Researcher: The target is a bacterial PqqD family protein, or possibly one domain of it: MAISFSSRVRVPRDILITKVGGESVILNLRSERYFGLDDTGTEMWAALSDSESIEAAYRELLQKYDVETDLLRRDLEALVEKLLEQGLIEISDE

The starting design is a 90-residue minibinder: MLYPFRRSRAHEEFVEAFLREFREFSRGMSEEEREEFAERVQVVFERVVREAFPGPGDRAEIIEVLERIAEEADDEDVREFARSILRALR

Backbone model:
């Protein structure tokens, strides 16, 4: 699946997230399911939710971490795909 | 990465963080909306306790933390959410 990095990430109304010891727990109140994000996933989530686009989140993360560009891109794409699959985010072109 | 949440420690930190988040999320809700929200919170939180904290004594420790918060927290809304969750766990 190809995700457009020009898209913006939006968090649906019924999604609650909180940080615990550098990791995060996400509650989906609509589906009544819960998930964990490790420390890396938590940082990616913060960048995605605060940025104007996935591209902007990617650039922010590259500046913050000493990581190969292709690896970060693949990891970020994989996370976005999983979050979409579980209904934890939505993508918009706005 | 995203994973099925499992935790074997930091029970107090977990409970406190979620109660604060529940309080913040409920700002501006009507009484009816708060009741519906509290019911969903009870279902999800009980499931998290049952499935993600499976260690011997984990449930009892979480109940102890909730009991302390229900009695001692400065914020009335935080105390009410703690009492609501206790009803689901007991």
């Amino acid at each position: 699946m190809a995700i457009s990095f020009s898209s913006r990430v939006r968090v649906p109304r019924d999604i609650l997230i909180t940080k615990v010891g550098g990791e995060s727990v996400i509650l989906n109140l609509r589906s009544e399911r819960y998930f964990g994000l490790d420390d890396t996933g938590t940082e990616m989530w913060a960048a995605l939710s605060d940025s104007e686009s996935i591209e902007a989140a990617y650039r922010e993360l590259l500046q913050k971490y000493d990581v190969e560009t292709d690896l970060l891109r693949r990891d970020l794409e994989a996370l976005v795909e999983k979050l979409l699959e579980q209904g934890l985010i939505e993508i918009s072109d706005e | 990465m995203l994973y099925p949440f499992r935790r074997s420690r930091a029970h107090e930190e977990f409970v406190e963080a979620f109660l604060r988040e529940f309080r913040e999320f409920s700002r501006g809700m009507s009484e009816e909306e708060r009741e519906e929200f509290a019911e969903r919170v009870q279902v999800v939180f009980e499931r998290v306790v049952r499935e993600a904290f499976p260690g011997p004594g984990d449930r009892a420790e979480i109940i102890e933390v909730l009991e302390r918060i229900a009695e001692e927290a400065d914020d009335e809304d935080v105390r009410e959410f703690a009492r609501s969750i206790l009803r689901a766990l007991r």

Where does it sit on the target?

Modeller: It covers a set of strands bearing the target's Leu16, Val20, Val25, Leu27 and Tyr34. Two binder helices lie against them, while the binder's opening loop runs past target Gly36 toward a helix. All structures and binding outcomes here are computed, not measured.

Researcher: The first round changes the binder's arginine 7 to tyrosine. What happens?

Modeller: Predicted affinity falls. Arg7, in the opening loop, only grazes target Val20 and Glu23, and the mutant cannot be placed reliably. Positive charge near Glu23 may help, but such faint contacts don't settle it.

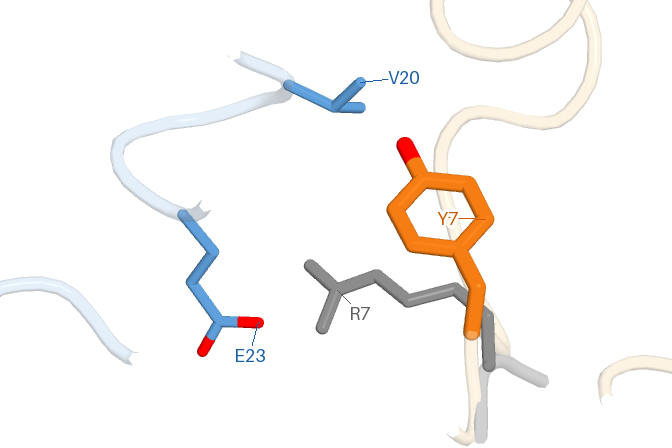
Arginine 7 to tyrosine, with the old side chain gray, the new one orange, and target Val20 and Glu23 blue. The close-ups each come from a single predicted structure, whose polar contacts are dashed; the text counts only contacts that most of the models share.

Researcher: What about phenylalanine 22 to serine, in the first helix?

Modeller: Computed binding goes down sharply. The ring rests against target Leu16 and Leu27. The mutant's position is uncertain, but a small polar serine probably supports neither that hydrophobic patch nor the binder's own packing.

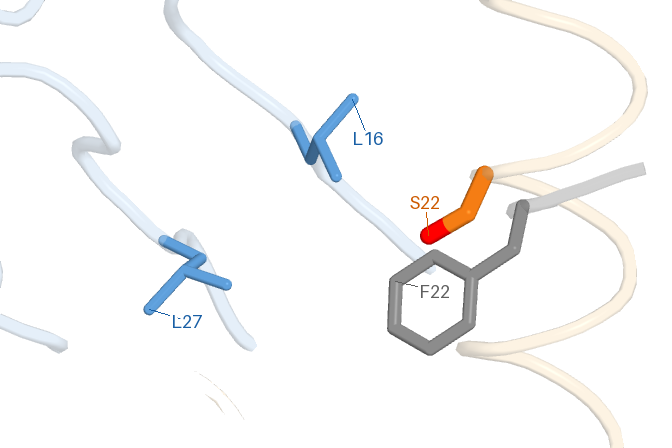
Phenylalanine 22 to serine, beside target Leu16 and Leu27.

Researcher: And phenylalanine 14 to isoleucine with valine 48 to isoleucine?

Modeller: That is a poorer predicted binder. Phe14, in the binder's first helix, brushes target Val20 and Val25, while Val48, in its second, meets target Tyr34. Both replacements stay hydrophobic, so shape may be the issue, though there is no dependable model and neither mutation is isolated.

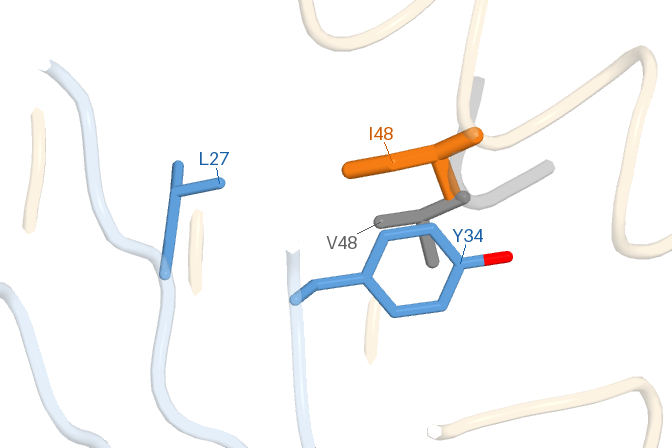
Valine 48 to isoleucine, near target Leu27 and Tyr34.

Researcher: How do valine 43 to asparagine and alanine 52 to tryptophan fare, both in the second helix?

Modeller: They are expected to reduce affinity greatly. Binder Val43 lightly touches target Glu32, as binder Ala52 does target Tyr34. Tryptophan might crowd the interface, or asparagine weaken the helix, but the complex is too uncertain to tell.

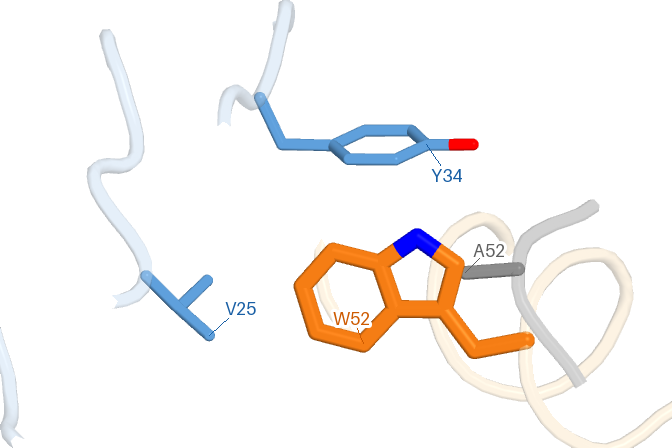
Alanine 52 to tryptophan, with target Val25 and Tyr34.

Researcher: What comes of leucine 2 to isoleucine, tyrosine 3 to arginine and arginine 47 to glutamate together?

Modeller: Computed binding goes down. Binder Leu2 nestles among target Phe35, Leu37, Lys82, Leu83 and Leu88. Its neighbour Tyr3 hydrogen-bonds to target Glu23 and pairs backbones with Gly36, while binder Arg47 bonds to the backbone of target Glu32. Any of these could be disturbed, and the new contacts are unresolved.

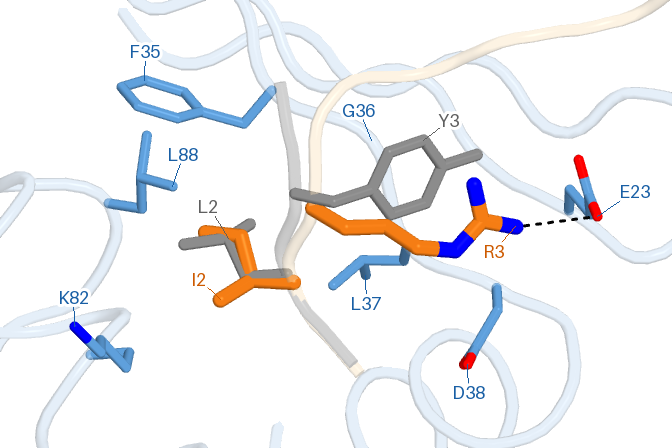
Leucine 2 to isoleucine and tyrosine 3 to arginine, with target Glu23, Phe35, Gly36 and Leu37.

Researcher: What does phenylalanine 5 to methionine do, in the opening loop?

Modeller: It makes a poorer predicted binder. The ring lies against target Val25, Tyr34, Phe35 and Gly36. No clear arrangement emerges for methionine, which is hydrophobic but flexible and presumably a weak substitute for a flat aromatic face.

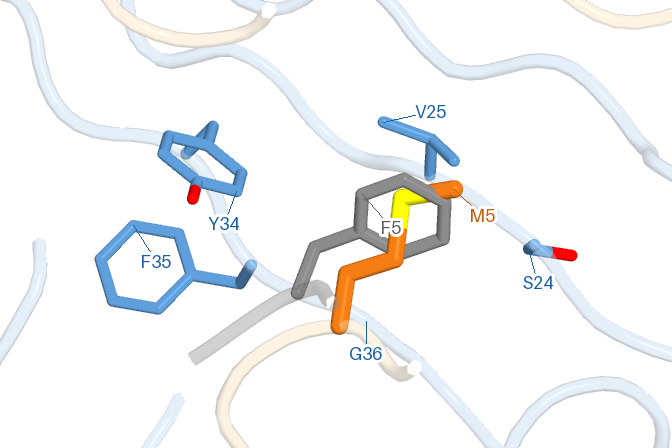
Phenylalanine 5 to methionine, among target Val25, Tyr34, Phe35 and Gly36.

Researcher: And phenylalanine 5 to isoleucine with arginine 47 to asparagine?

Modeller: Predicted affinity falls steeply. Both original side chains touch target Tyr34, and shorter replacements may cover it less well. With no trustworthy placement and two mutations, the loss cannot be apportioned.

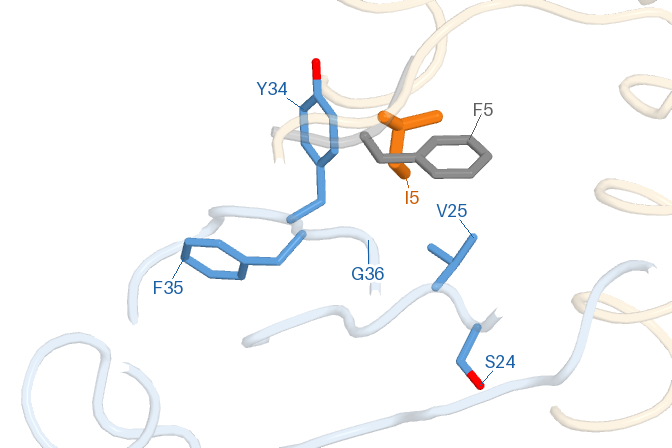
Phenylalanine 5 to isoleucine, facing target Val25 and Tyr34.

Researcher: How about phenylalanine 5 to aspartate with valine 43 to histidine?

Modeller: This is expected to be a much weaker binder. Its contacts are uncertain, but aspartate would put a charge where the ring meets target Val25 and Tyr34, and burying charge is usually costly. The histidine, near target Glu32, may also contribute.

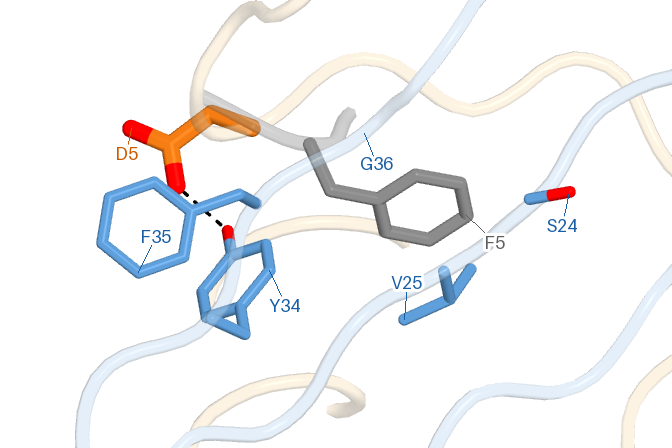
Phenylalanine 5 to aspartate, near target Val25, Tyr34 and Phe35.

Researcher: What follows from alanine 10 to glycine with phenylalanine 25 to lysine?

Modeller: Computed binding goes up, and this becomes the working design. Binder position 10, in the loop, has no lasting target contact either way. In the first helix, Lys25 leans on target Leu16 as the ring did. Binder Val41 also reaches Leu16, while binder Phe18 loses target Thr18. Lysine may suit a partly exposed spot, offering a hydrocarbon stem and a charged tip, but the credit belongs to the pair.

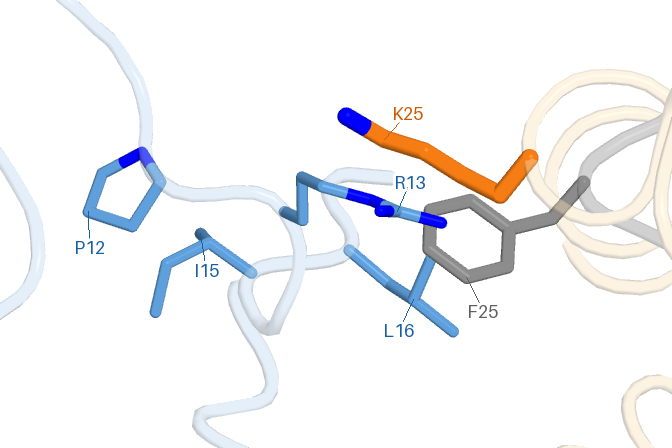
Phenylalanine 25 to lysine, with target Pro12, Arg13, Ile15 and Leu16.

Researcher: On that design, what about phenylalanine 5 to threonine and glutamate 13 to threonine?

Modeller: The result is a far poorer predicted binder, with no settled position on the target. Binder Glu13 normally touches target Val20 and hydrogen-bonds to the backbone of Gly21. Threonine may be too short for that, and losing the binder's Phe5 ring again accompanies a decline.

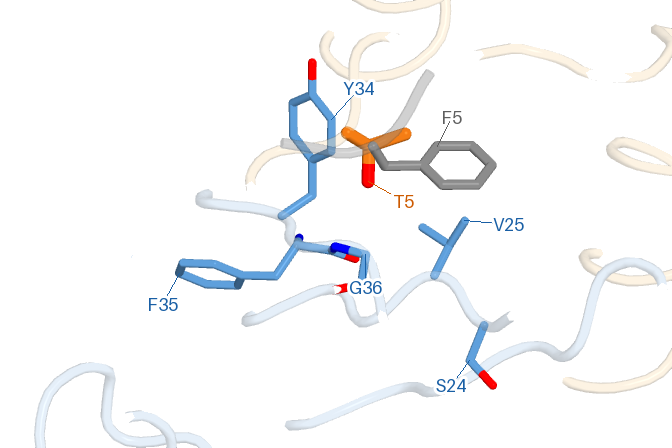
Phenylalanine 5 to threonine, beside target Val25, Tyr34 and Gly36.

Researcher: And phenylalanine 14 to histidine alone?

Modeller: Predicted affinity falls a long way. In the working design, Phe14 sits against target Val20 and Val25. Histidine's contacts can't be assigned, but given the earlier isoleucine round, a large nonpolar ring seems preferred here.

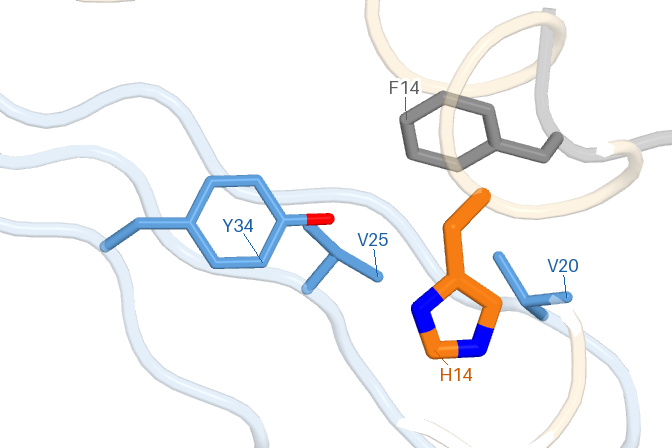
Phenylalanine 14 to histidine, with target Val20, Val25 and Tyr34.

Researcher: What happens with glutamate 13 to lysine and arginine 47 to proline?

Modeller: Computed binding goes down heavily, and the predicted arrangement is unreliable. Lysine reverses the charge beside target Val20 and Gly21. Proline cannot supply arginine's hydrogen bond to target Glu32 and may kink the second helix. Either could be responsible.

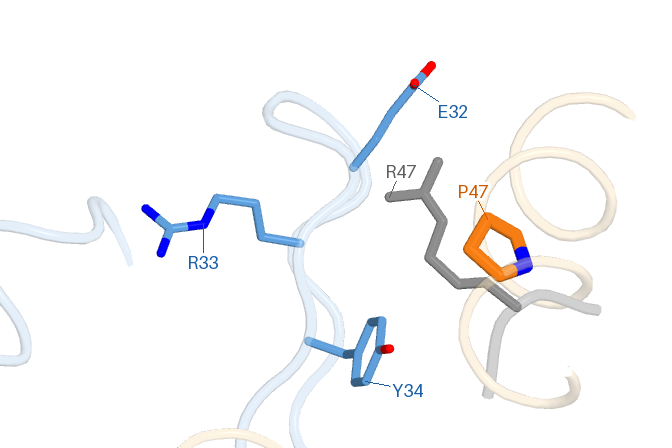
Arginine 47 to proline, opposite target Glu32, Arg33 and Tyr34.

Researcher: How does phenylalanine 18 to valine do, in the first helix?

Modeller: It is expected to enhance affinity, and it is carried forward. The ring touches target Leu27, whereas valine meets target Thr18, and binder Arg40 now rests on target Leu29. A smaller hydrophobic side chain may let the helices settle more comfortably on the strands.

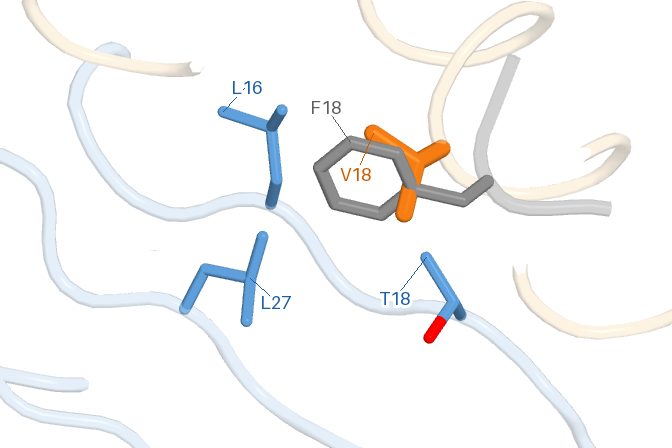
Phenylalanine 18 to valine, near target Leu16, Thr18 and Leu27.

Researcher: And next door, alanine 17 to glycine?

Modeller: Predicted affinity rises, so glycine joins the working design. Alanine presses on target Thr18, which glycine merely skims. Binder Glu21 and Lys25 gain hydrogen bonds to the backbones of target Ile17 and Ile15, respectively, although binder Phe14 loses target Val20. Glycine usually destabilizes helices, but removing the methyl group may allow a closer approach.

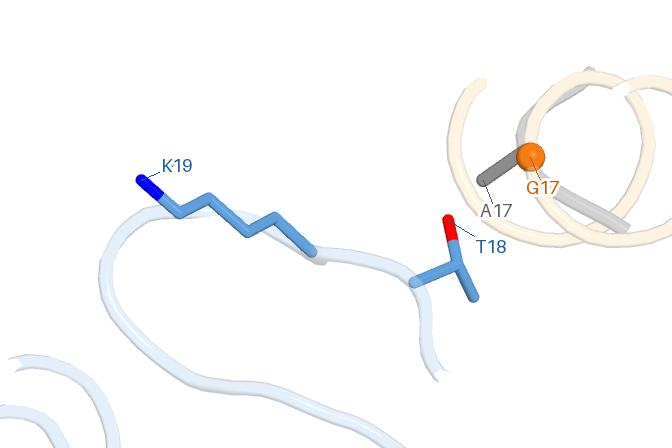
Alanine 17 to glycine, beside target Thr18 and Lys19.

Researcher: What does arginine 47 to glutamate do by itself?

Modeller: Computed binding stays about level, and the working design keeps arginine. Glutamate still lies on target Tyr34 but lacks the bond to the backbone of Glu32. Binder Lys25 and Arg27 gain hydrogen bonds with target Arg13, while binder Leu2 and Val43 lose target Leu83 and Glu32, respectively. These shifts may cancel out.

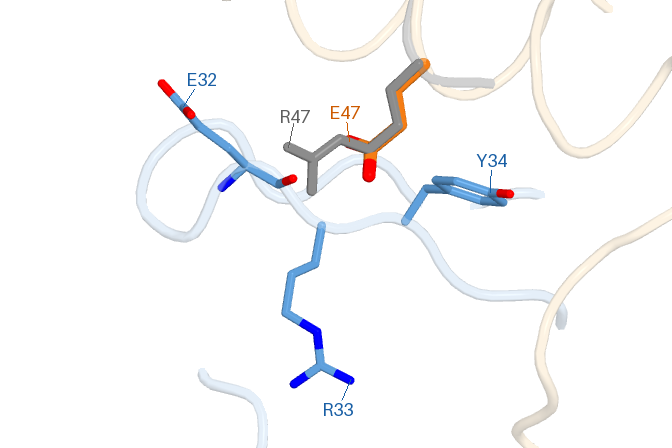
Arginine 47 to glutamate, with target Glu32, Arg33 and Tyr34.

Researcher: What about tyrosine 3 to arginine, phenylalanine 22 to tyrosine and isoleucine 85 to alanine?

Modeller: That is a better predicted binder, and all three are kept. Binder Arg3 loses tyrosine's bond to target Glu23 and some packing, but retains the backbone pairing with Gly36 and contact with Asp38, whose negative charge may suit it. Binder position 22 stays aromatic and only grazes target Leu16 before and after. Position 85, in the fourth helix, makes no consistent target contact. Binder Phe5 gains target Ser24, and binder Glu13 gains target Lys19. No single mutation can be credited.

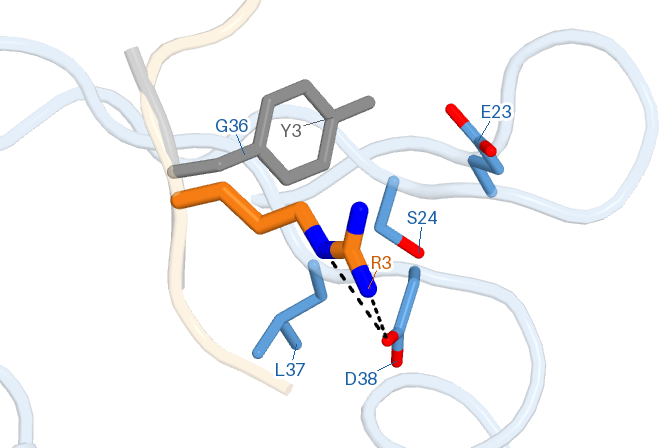
Tyrosine 3 to arginine, near target Glu23, Gly36 and Asp38.

Researcher: And leucine 2 to phenylalanine, valine 44 to serine and arginine 47 to histidine?

Modeller: Together they are expected to reduce affinity, so none is adopted. Binder Phe2 adds target Leu79 and Leu83 to leucine's contacts. In the second helix, however, Ser44 keeps only target Leu27, losing Leu29 and Glu32, and His47 keeps target Tyr34 without the bond to Glu32. Binder Phe5 also loses target Ser24 and Gly36, and binder Arg40 loses target Leu29. Those losses plausibly outweigh the added packing.

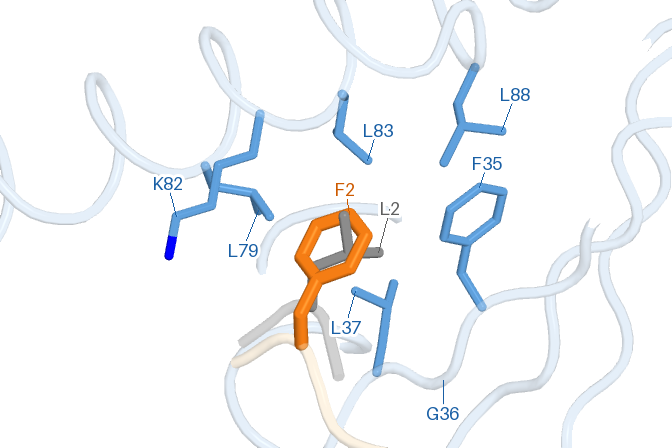
Leucine 2 to phenylalanine, among target Phe35, Leu37, Leu79 and Leu83.

Researcher: Which design comes out best overall?

Modeller: The working design carrying Arg3, Gly10, Gly17, Val18, Tyr22, Lys25 and Ala85, which is expected to be a much stronger binder than the start and has a confidently modelled interface: MLRPFRRSRGHEEFVEGVLREYREKSRGMSEEEREEFAERVQVVFERVVREAFPGPGDRAEIIEVLERIAEEADDEDVREFARSALRALR

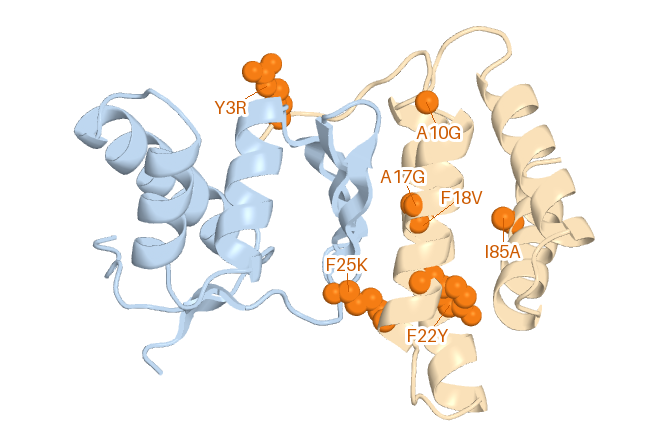
The final complex, with the target pale blue, the binder pale orange and the changed side chains as orange spheres.

Researcher: So what does this target want from a binder?

Modeller: The predictions favor an opening loop that bonds to the backbone of target Gly36 and Asp38, with binder Leu2 tucked against target Phe35 and Leu37. They favor phenylalanine at binder positions 5 and 14, covering the surface around target Val25.

Along the first helix, they prefer small residues at 17 and 18, an aromatic at 22, and long polar side chains at 13, 21 and 25 that can reach the target's backbone. In the second, the best design keeps hydrophobic Val44 on target Leu27 and Leu29, and Val48 on target Tyr34. Binder position 47 accepts arginine or glutamate.

They argue against replacing the binder's Phe5 or Phe14, putting serine at 22, or exchanging Arg7, which finally forms a salt bridge with target Glu23, for tyrosine. Proline at 47, tryptophan at 52 and polar residues at 43 or 44 also look unfavorable, though those appear only alongside other mutations.